Designing a nanobody against a DinB family protein

The target is a DinB family protein from Actinomycetes, possibly a single domain of it. Its site combines helices bearing histidines and aromatic residues with loops that offer prolines, acidic groups and an exposed tryptophan.

Target sequence: MTEQFRVDPPTVADERAMLQGYLDFHRGTLLWKLSGLTDEQLVQRAVDPSSMSLIGLVRHMSEVEKYWFHRALAGHDSPPKYWSAEFPDGDFDHVDPAIVAEDLEDFRQIVKTSDALAANYALADTFLRPGQEPPHSLRYLYMHMIQEYARHNGHADLLRQRLDGATGE

Starting nanobody: QVQLQESGGGLVQPGGSLRLSCAASGSISNVLAFGWYRQAPGKQREPVAISIPGLPPKYAEPVKGRFTISRDNAQNKVYLQMNSLKPEDTAVYYCWLKSPSEIGVSWGQGTQVTVSS

Modelled complex:
């Protein structure tokens, strides 16, 4: 597993830069929690009875990125990658050491696409989630994504601790 | 986890209709998907219908054209309208939903549907 660098969020910046910085910090934290582990460790469900694994969380966040930035904000036809009607937990259930590198590269590309799409909008711009009221702003979307990553990075902390004893943010 | 409770099952004659309801303990507006599974006696659970926000709903071939999935976000309910019921539709029906903030899919406890003369 290649070591990952995290970039601290800015302490003073305009609102857009602050939101992007915190989102990027949490995206980087998720990947950093995988550093130094083997592919076999990355697929382990280390907190029984939960089905979560570190690579499962990455696959899950790829789906959350696709939902919010690709489908909801940008209106793209971006169907789920890892789960389906037949396998509704496929993001967590179908982890495999042999495809960890592919899953990580897919996450990086999904995030890159998310940022490219978001760049076409101002924070105050609104959109309708598919089949949903009320409208949401891009500002809300950034805050929500930060919340989602922060929650799942907490899960990643516990998984990492169970795998090799490492602690900390 | 959101708690799910199905209702609206029962005994119905062939050709009849039922509307299953699934009440969620919290908001369903943020879900990535919701759907229905069924399990007939002696068989494995099988998908019936799925709705992925922003995409057309999908149905299993045996029920296509007869069943319709929907939801009411204000009431936090998911529905399955079942028309032209056949004895082969006899099963326990389970609702489920997938949330971005939760690990794993949430399942209901199931409601029995029996199609029999």
């Amino acid at each position: 597993m290649t070591e990952q660098f995290r970039v601290d969020p800015p302490t003073v910046a305009d609102e857009r830069a602050m939101l992007q910085g915190y989102l990027d910090f949490h995206r980087g934290t998720l990947l950093w929690k995988l550093s130094g582990l083997t592919d076999e460790q990355l697929v382990q469900r280390a907190v029984d009875p939960s089905s979560m694994s570190l690579i499962g969380l990455v696959r899950h966040m790829s789906e959350v990125e696709k939902y919010w930035f690709h489908r909801a904000l940008a209106g793209h036809d971006s169907p789920p990658k890892y789960w389906s009607a037949e396998f509704p937990d496929g993001d967590f259930d179908h982890v495999d050491p042999a495809i960890v590198a592919e899953d990580l590269e897919d996450f990086r590309q999904i995030v890159k696409t998310s940022d490219a799409l978001a760049a076409n909008y101002a924070l105050a711009d609104t959109f309708l989630r598919p089949g949903q009221e009320p409208p949401h702003s891009l500002r809300y979307l950034y805050m929500h994504m930060i919340q989602e990553y922060a929650r799942h990075n907490g899960h990643a902390d516990l998984l990492r601790q169970r795998l090799d004893g490492a602690t900390g943010e | 986890q959101v708690q799910l409770q199905e209702s609206g099952g029962g005994l119905v004659q062939p050709g009849g209709s039922l509307r299953l309801s699934c009440a969620a303990s919290g908001s369903i507006s943020n879900v990535l998907a919701f759907g229905w599974y069924r399990q007939a006696p002696g068989k494995q659970r099988e998908p019936v219908a799925i709705s992925i926000p922003g995409l057309p709903p999908k149905y299993a071939e045996p029920v296509k054209g007869r069943f319709t999935i929907s939801r009411d976000n204000a009431q936090n309910k998911v529905y399955l309208q079942m028309n032209s019921l056949k004895p082969e539709d006899t099963a326990v029906y389970y609702c489920w939903l997938k949330s971005p903030s939760e690990i794993g899919v949430s399942w209901g406890q199931g409601t029995q549907v029996t199609v029999s003369s």

Numbering runs sequentially along each chain and follows no antibody scheme. Every structure and binding effect described here is computed, not measured. Each candidate is built from the incumbent, the best design so far, and compared with it.

1. A33G/E102D: keep or toss, binding-wise? Prediction: keep; binding improves, and this candidate becomes the incumbent. In the binder's CDR1, Ala33 rests against the target's Trp83, which Gly33 only grazes. The binder's Leu32 also leaves that ring, while its Trp96 gains contact with it. In CDR3, Asp102 stays marginal, like the glutamate before it, brushing target His60 and Arg151. Rearrangement around Trp83 may help, but neither replacement can be credited alone.

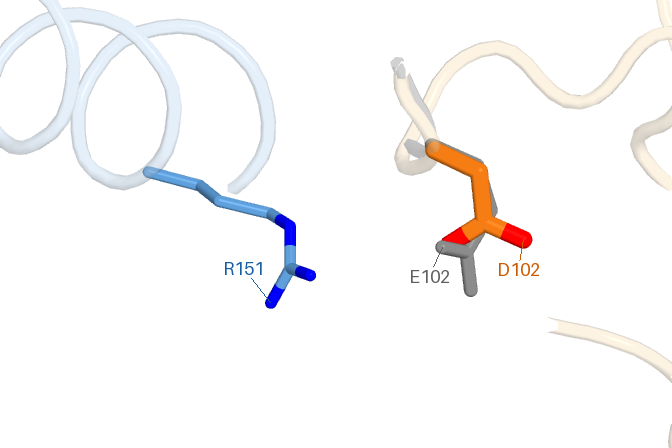
E102D beside target Arg151, with the old side chain in gray, the new one in orange and the target in blue. In every panel, a dashed line is a polar contact in that particular model; the text counts only contacts that most of the models share.

2. Should S99R go into the affinity-maturation round? Prediction: yes; it seems to boost binding, so it joins the incumbent. Serine and arginine alike only skim the target's His60 from this CDR3 position. Elsewhere, binder Asn30 switches its hydrogen bond from target Arg129 to His144, binder Pro53 meets target Pro130, and binder Ser101 loses a bond to target Glu148. The benefit may be indirect, since the arginine's own contacts do not explain it.

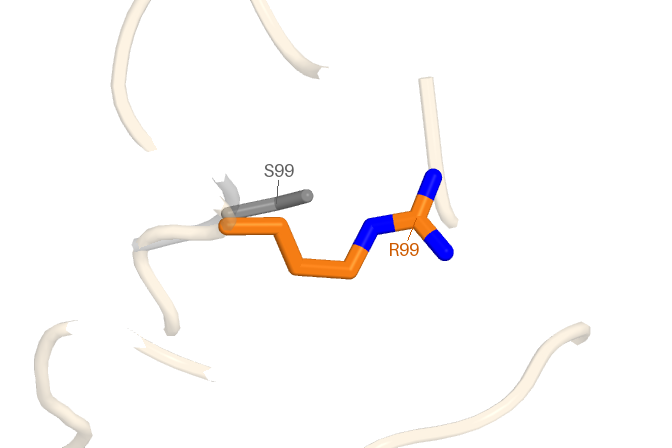
S99R, with no target residue close enough to be drawn.

3. Compared with the incumbent, does the V31A version bind better? Prediction: no, binding declines. Both side chains at this CDR1 position make only glancing contact with target Tyr67. Despite new contacts with target Gln132, the binder's Pro47 and Pro53 lose their hold on target Ala85 and Pro130. Valine's branched side chain may support the loop's shape.

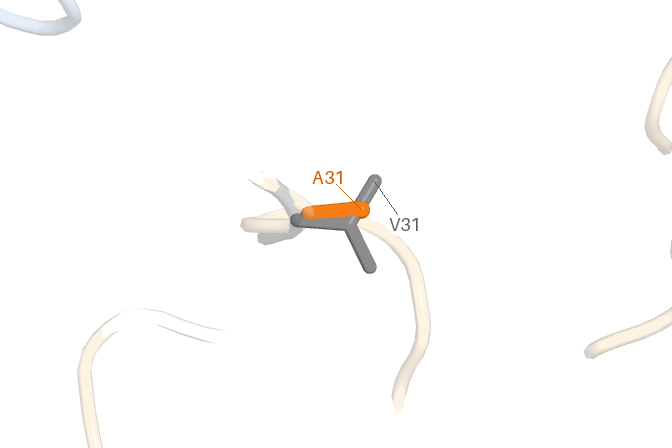
V31A, with no target residue near enough to show.

4. P100Y: keep or toss? Prediction: either; binding is about the same, and the incumbent stays. Pro100 in CDR3 touches target Val64 and hydrogen-bonds through its backbone to His60 and His152. Tyrosine preserves all this, reaches Tyr67 and Glu148, and both touches and hydrogen-bonds to Trp68 and His144. However, binder Asn30 gives up His144 for Arg129. Losing proline's rigidity may offset the added contacts.

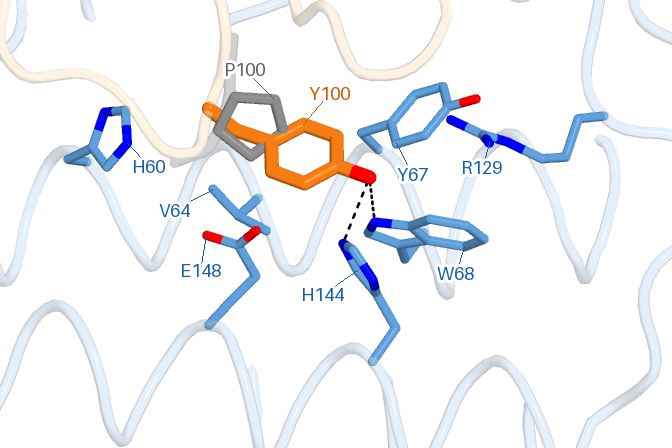
P100Y among target His60, Val64, Tyr67, Trp68, His144 and Glu148.

5. Should S29T go into the maturation round? Prediction: optional; binding seems unaffected, and serine stays. This CDR1 residue hydrogen-bonds to target Arg129 through its backbone, which threonine does equally well. The extra methyl group finds no new partner.

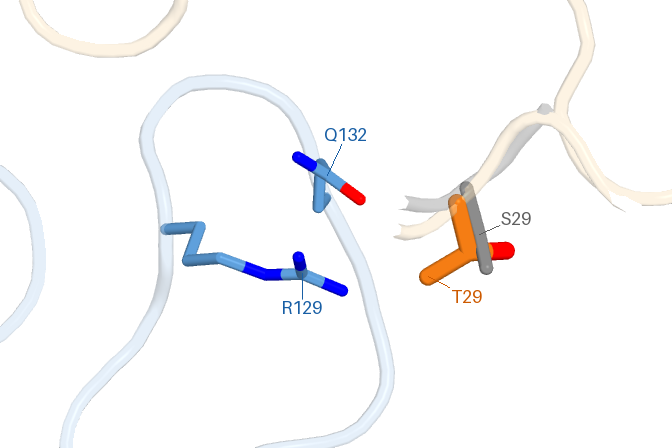
S29T near target Arg129 and Gln132.

6. Does the L32F/I52L version improve on the incumbent? Prediction: no, binding declines sharply. Leu32 in CDR1 lies against target Val64 and Tyr67, and phenylalanine extends to His60, Glu63 and Trp83 as well. In CDR2, Leu52 meets the same Pro80 and Trp83 as isoleucine. The larger ring may crowd the site, though the two replacements are not tested separately.

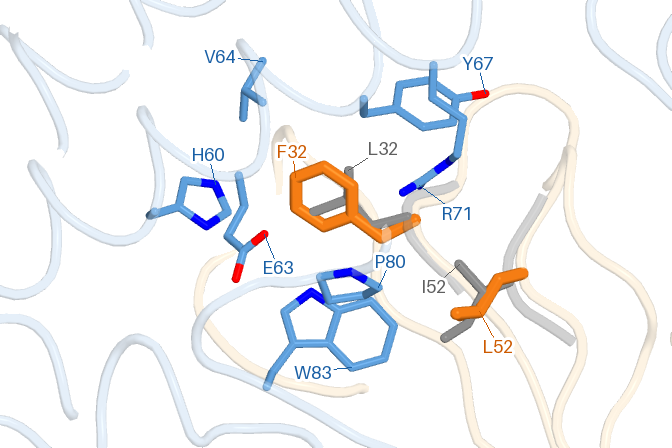
L32F/I52L with target His60, Glu63, Val64, Tyr67, Pro80 and Trp83.

7. R99N: keep or toss, for binding? Prediction: toss; binding worsens. Arginine's faint contact with target His60 gives way to no steady contact at all. Binder Pro53 leaves target Pro130, while binder Asn30 and Ser101 regain their earlier hydrogen bonds. Since arginine outperforms both serine and asparagine, its length or charge may matter in a way its direct contacts do not reveal.

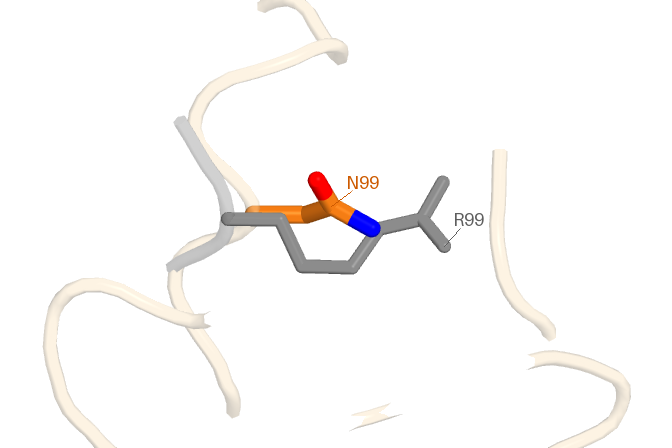
R99N, with no target residue within drawing range.

8. Does I52V belong in the maturation round? Prediction: optional; binding seems unchanged, so the incumbent keeps isoleucine. Valine is a carbon smaller but still nestles against target Pro80 and Trp83. Either branched hydrophobic side chain apparently suffices to cover these rings.

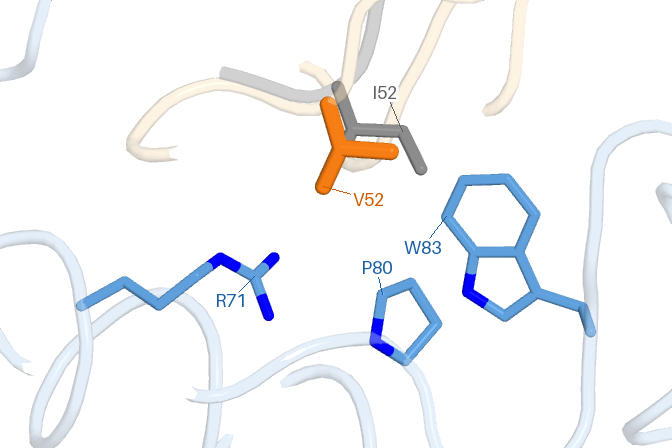
I52V near target Arg71, Pro80 and Trp83.

9. Is the D102L version a better binder than the incumbent? Prediction: no, binding falls steeply. Asp102 lightly brushes target His60 and His152, and leucine just as lightly brushes His60 and Arg151. Such faint contacts cannot account for the drop. An acid may suit the nearby arginine and histidines, or stabilize the CDR3 turn, in ways a greasy side chain cannot.

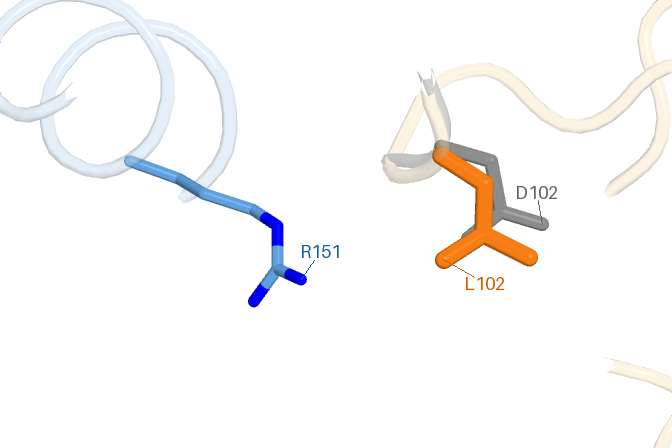
D102L beside target Arg151.

10. V105S: keep or toss? Prediction: keep; binding improves, making this the new incumbent. Val105 in CDR3 leans on target Pro88 and Asp89, with a backbone hydrogen bond to Asp89. Serine gives up the nonpolar contact, keeps that bond and adds one from its hydroxyl to Asp89. A hydrogen-bond donor plausibly suits this acidic loop better. Renewed bonds from binder Ser29 and Asn30 to target Gln132 and Arg129 may also contribute.

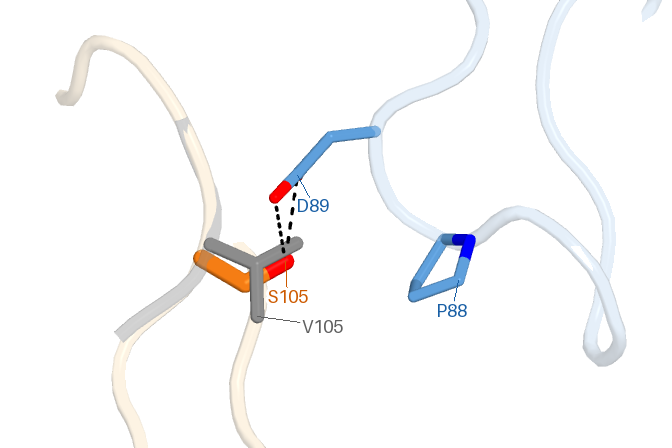
V105S with target Pro88 and Asp89.

11. Should I103L enter the maturation round? Prediction: no; it seems to undermine binding. Ile103 in CDR3 fits against the target's Met52, Phe92 and His155. Leucine has the same volume but branches farther out, and it loses Phe92. This pocket appears to read shape as well as hydrophobicity.

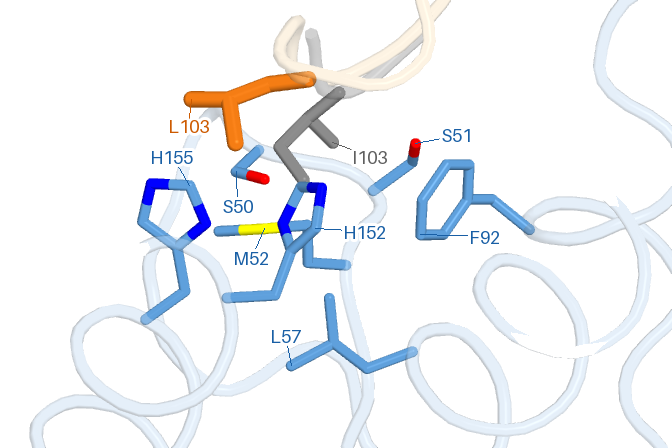
I103L among target Met52, Phe92, His155 and their neighbors.

12. Against the incumbent, does the W96Y/I103V version bind better? Prediction: no, binding declines. Trp96 in CDR3 spans target Trp83 and Pro88, whereas tyrosine reaches only Pro88. Val103 retains target Met52 and Phe92 but falls short of His155. Both smaller side chains give up contact, and either or both could cause the loss.

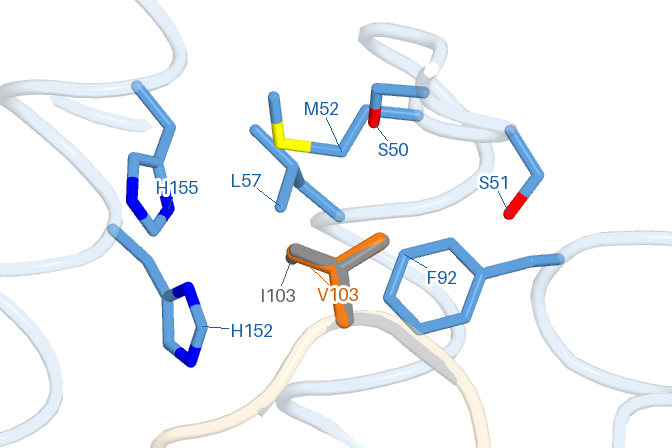
I103V near target Met52, Phe92 and His155.

13. K98F: keep or toss, binding-wise? Prediction: toss; binding worsens greatly. Lys98 in CDR3 lies along target Trp83, hydrogen-bonds to the backbone of Pro88 and forms salt bridges with Asp89 and Asp91. Phenylalanine touches His60, Trp83 and Asp91 but makes none of those polar bonds. Leaving the aspartates without their positive partner is the likely cost.

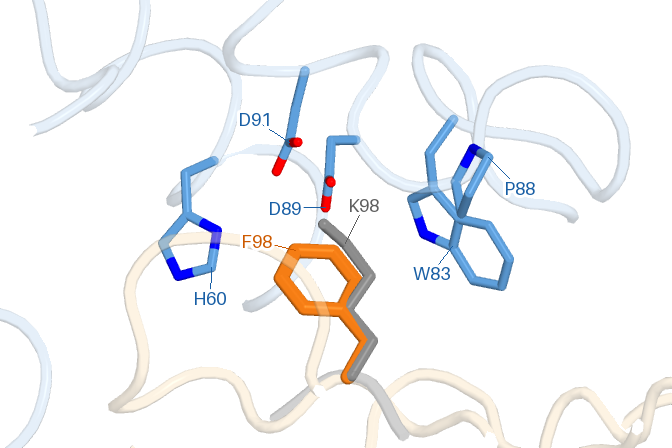
K98F with target His60, Trp83, Pro88, Asp89 and Asp91.

14. Should S29A go into the maturation round? Prediction: optional; binding seems unaffected, and the incumbent stands. In this incumbent, Ser29 bonds to target Arg129 through both hydroxyl and backbone, and to Gln132 through its backbone. Alanine retains only the backbone bond to Arg129. Together with the threonine result, this suggests the side chain matters little.

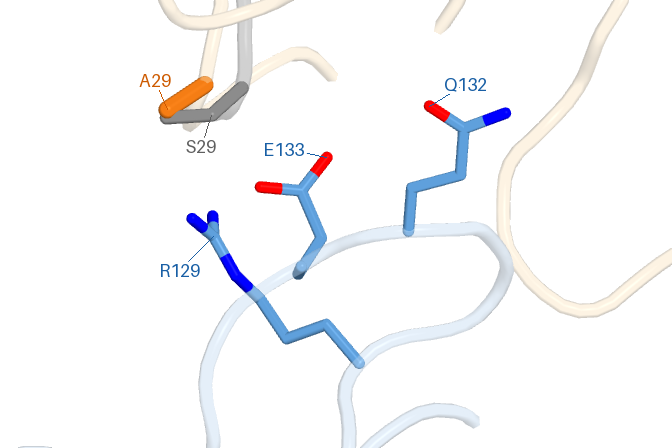
S29A near target Arg129, Gln132 and Glu133.

15. Does the K98W version bind better than the incumbent? Prediction: no, binding drops sharply. Tryptophan contacts target His60, Trp83, Pro88 and Asp91, but lysine's salt bridges and hydrogen bond disappear, and binder Ile103 loses target Phe92. As with phenylalanine, aromatic surface seems a poor substitute for charge here.

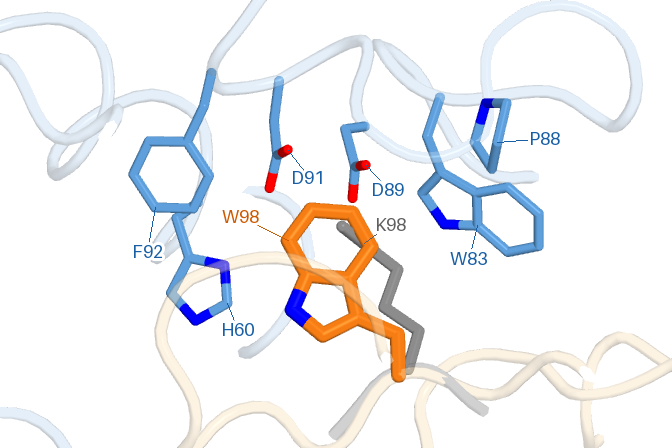
K98W among target His60, Trp83, Pro88, Asp89, Asp91 and Phe92.

The best design overall carries A33G/S99R/E102D/V105S. It is predicted to bind far better than the starting nanobody, and its interface is modelled with confidence.

Final nanobody: QVQLQESGGGLVQPGGSLRLSCAASGSISNVLGFGWYRQAPGKQREPVAISIPGLPPKYAEPVKGRFTISRDNAQNKVYLQMNSLKPEDTAVYYCWLKRPSDIGSSWGQGTQVTVSS

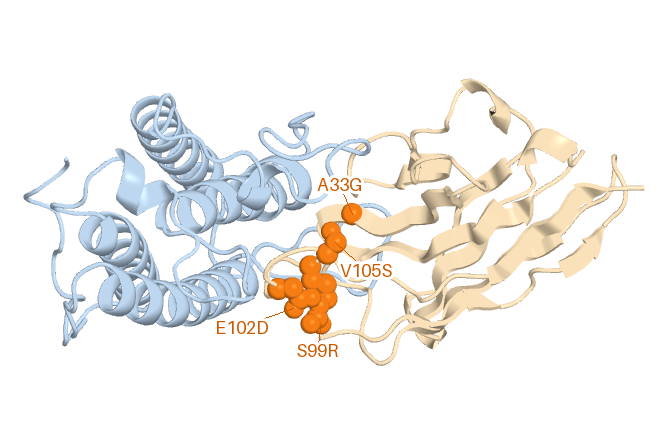
The whole final complex, with the target in pale blue, the binder in pale orange and side chains that differ from the start as orange spheres.

What does this target want from a binder? The predictions favor a CDR3 that answers its acidic loop, with lysine at 98 pairing with target Asp89 and Asp91 and serine at 105 donating a hydrogen bond to Asp89. They favor isoleucine at 103 against target Met52, Phe92 and His155, along with arginine at 99 and aspartate at 102, although those two make little direct contact. Tryptophan at 96 and isoleucine or valine at 52 cover target Trp83 and its neighboring prolines. The backbone at 100 bonds to target His60 and His152 with either proline or tyrosine, and position 29 accepts several small residues.

The predictions argue against aromatic rings at 98, leucine at 102 or 103, asparagine at 99 and alanine at 31, and against the pairs L32F/I52L and W96Y/I103V. At this site, matching charge and shape appears to count for more than touching more of the target.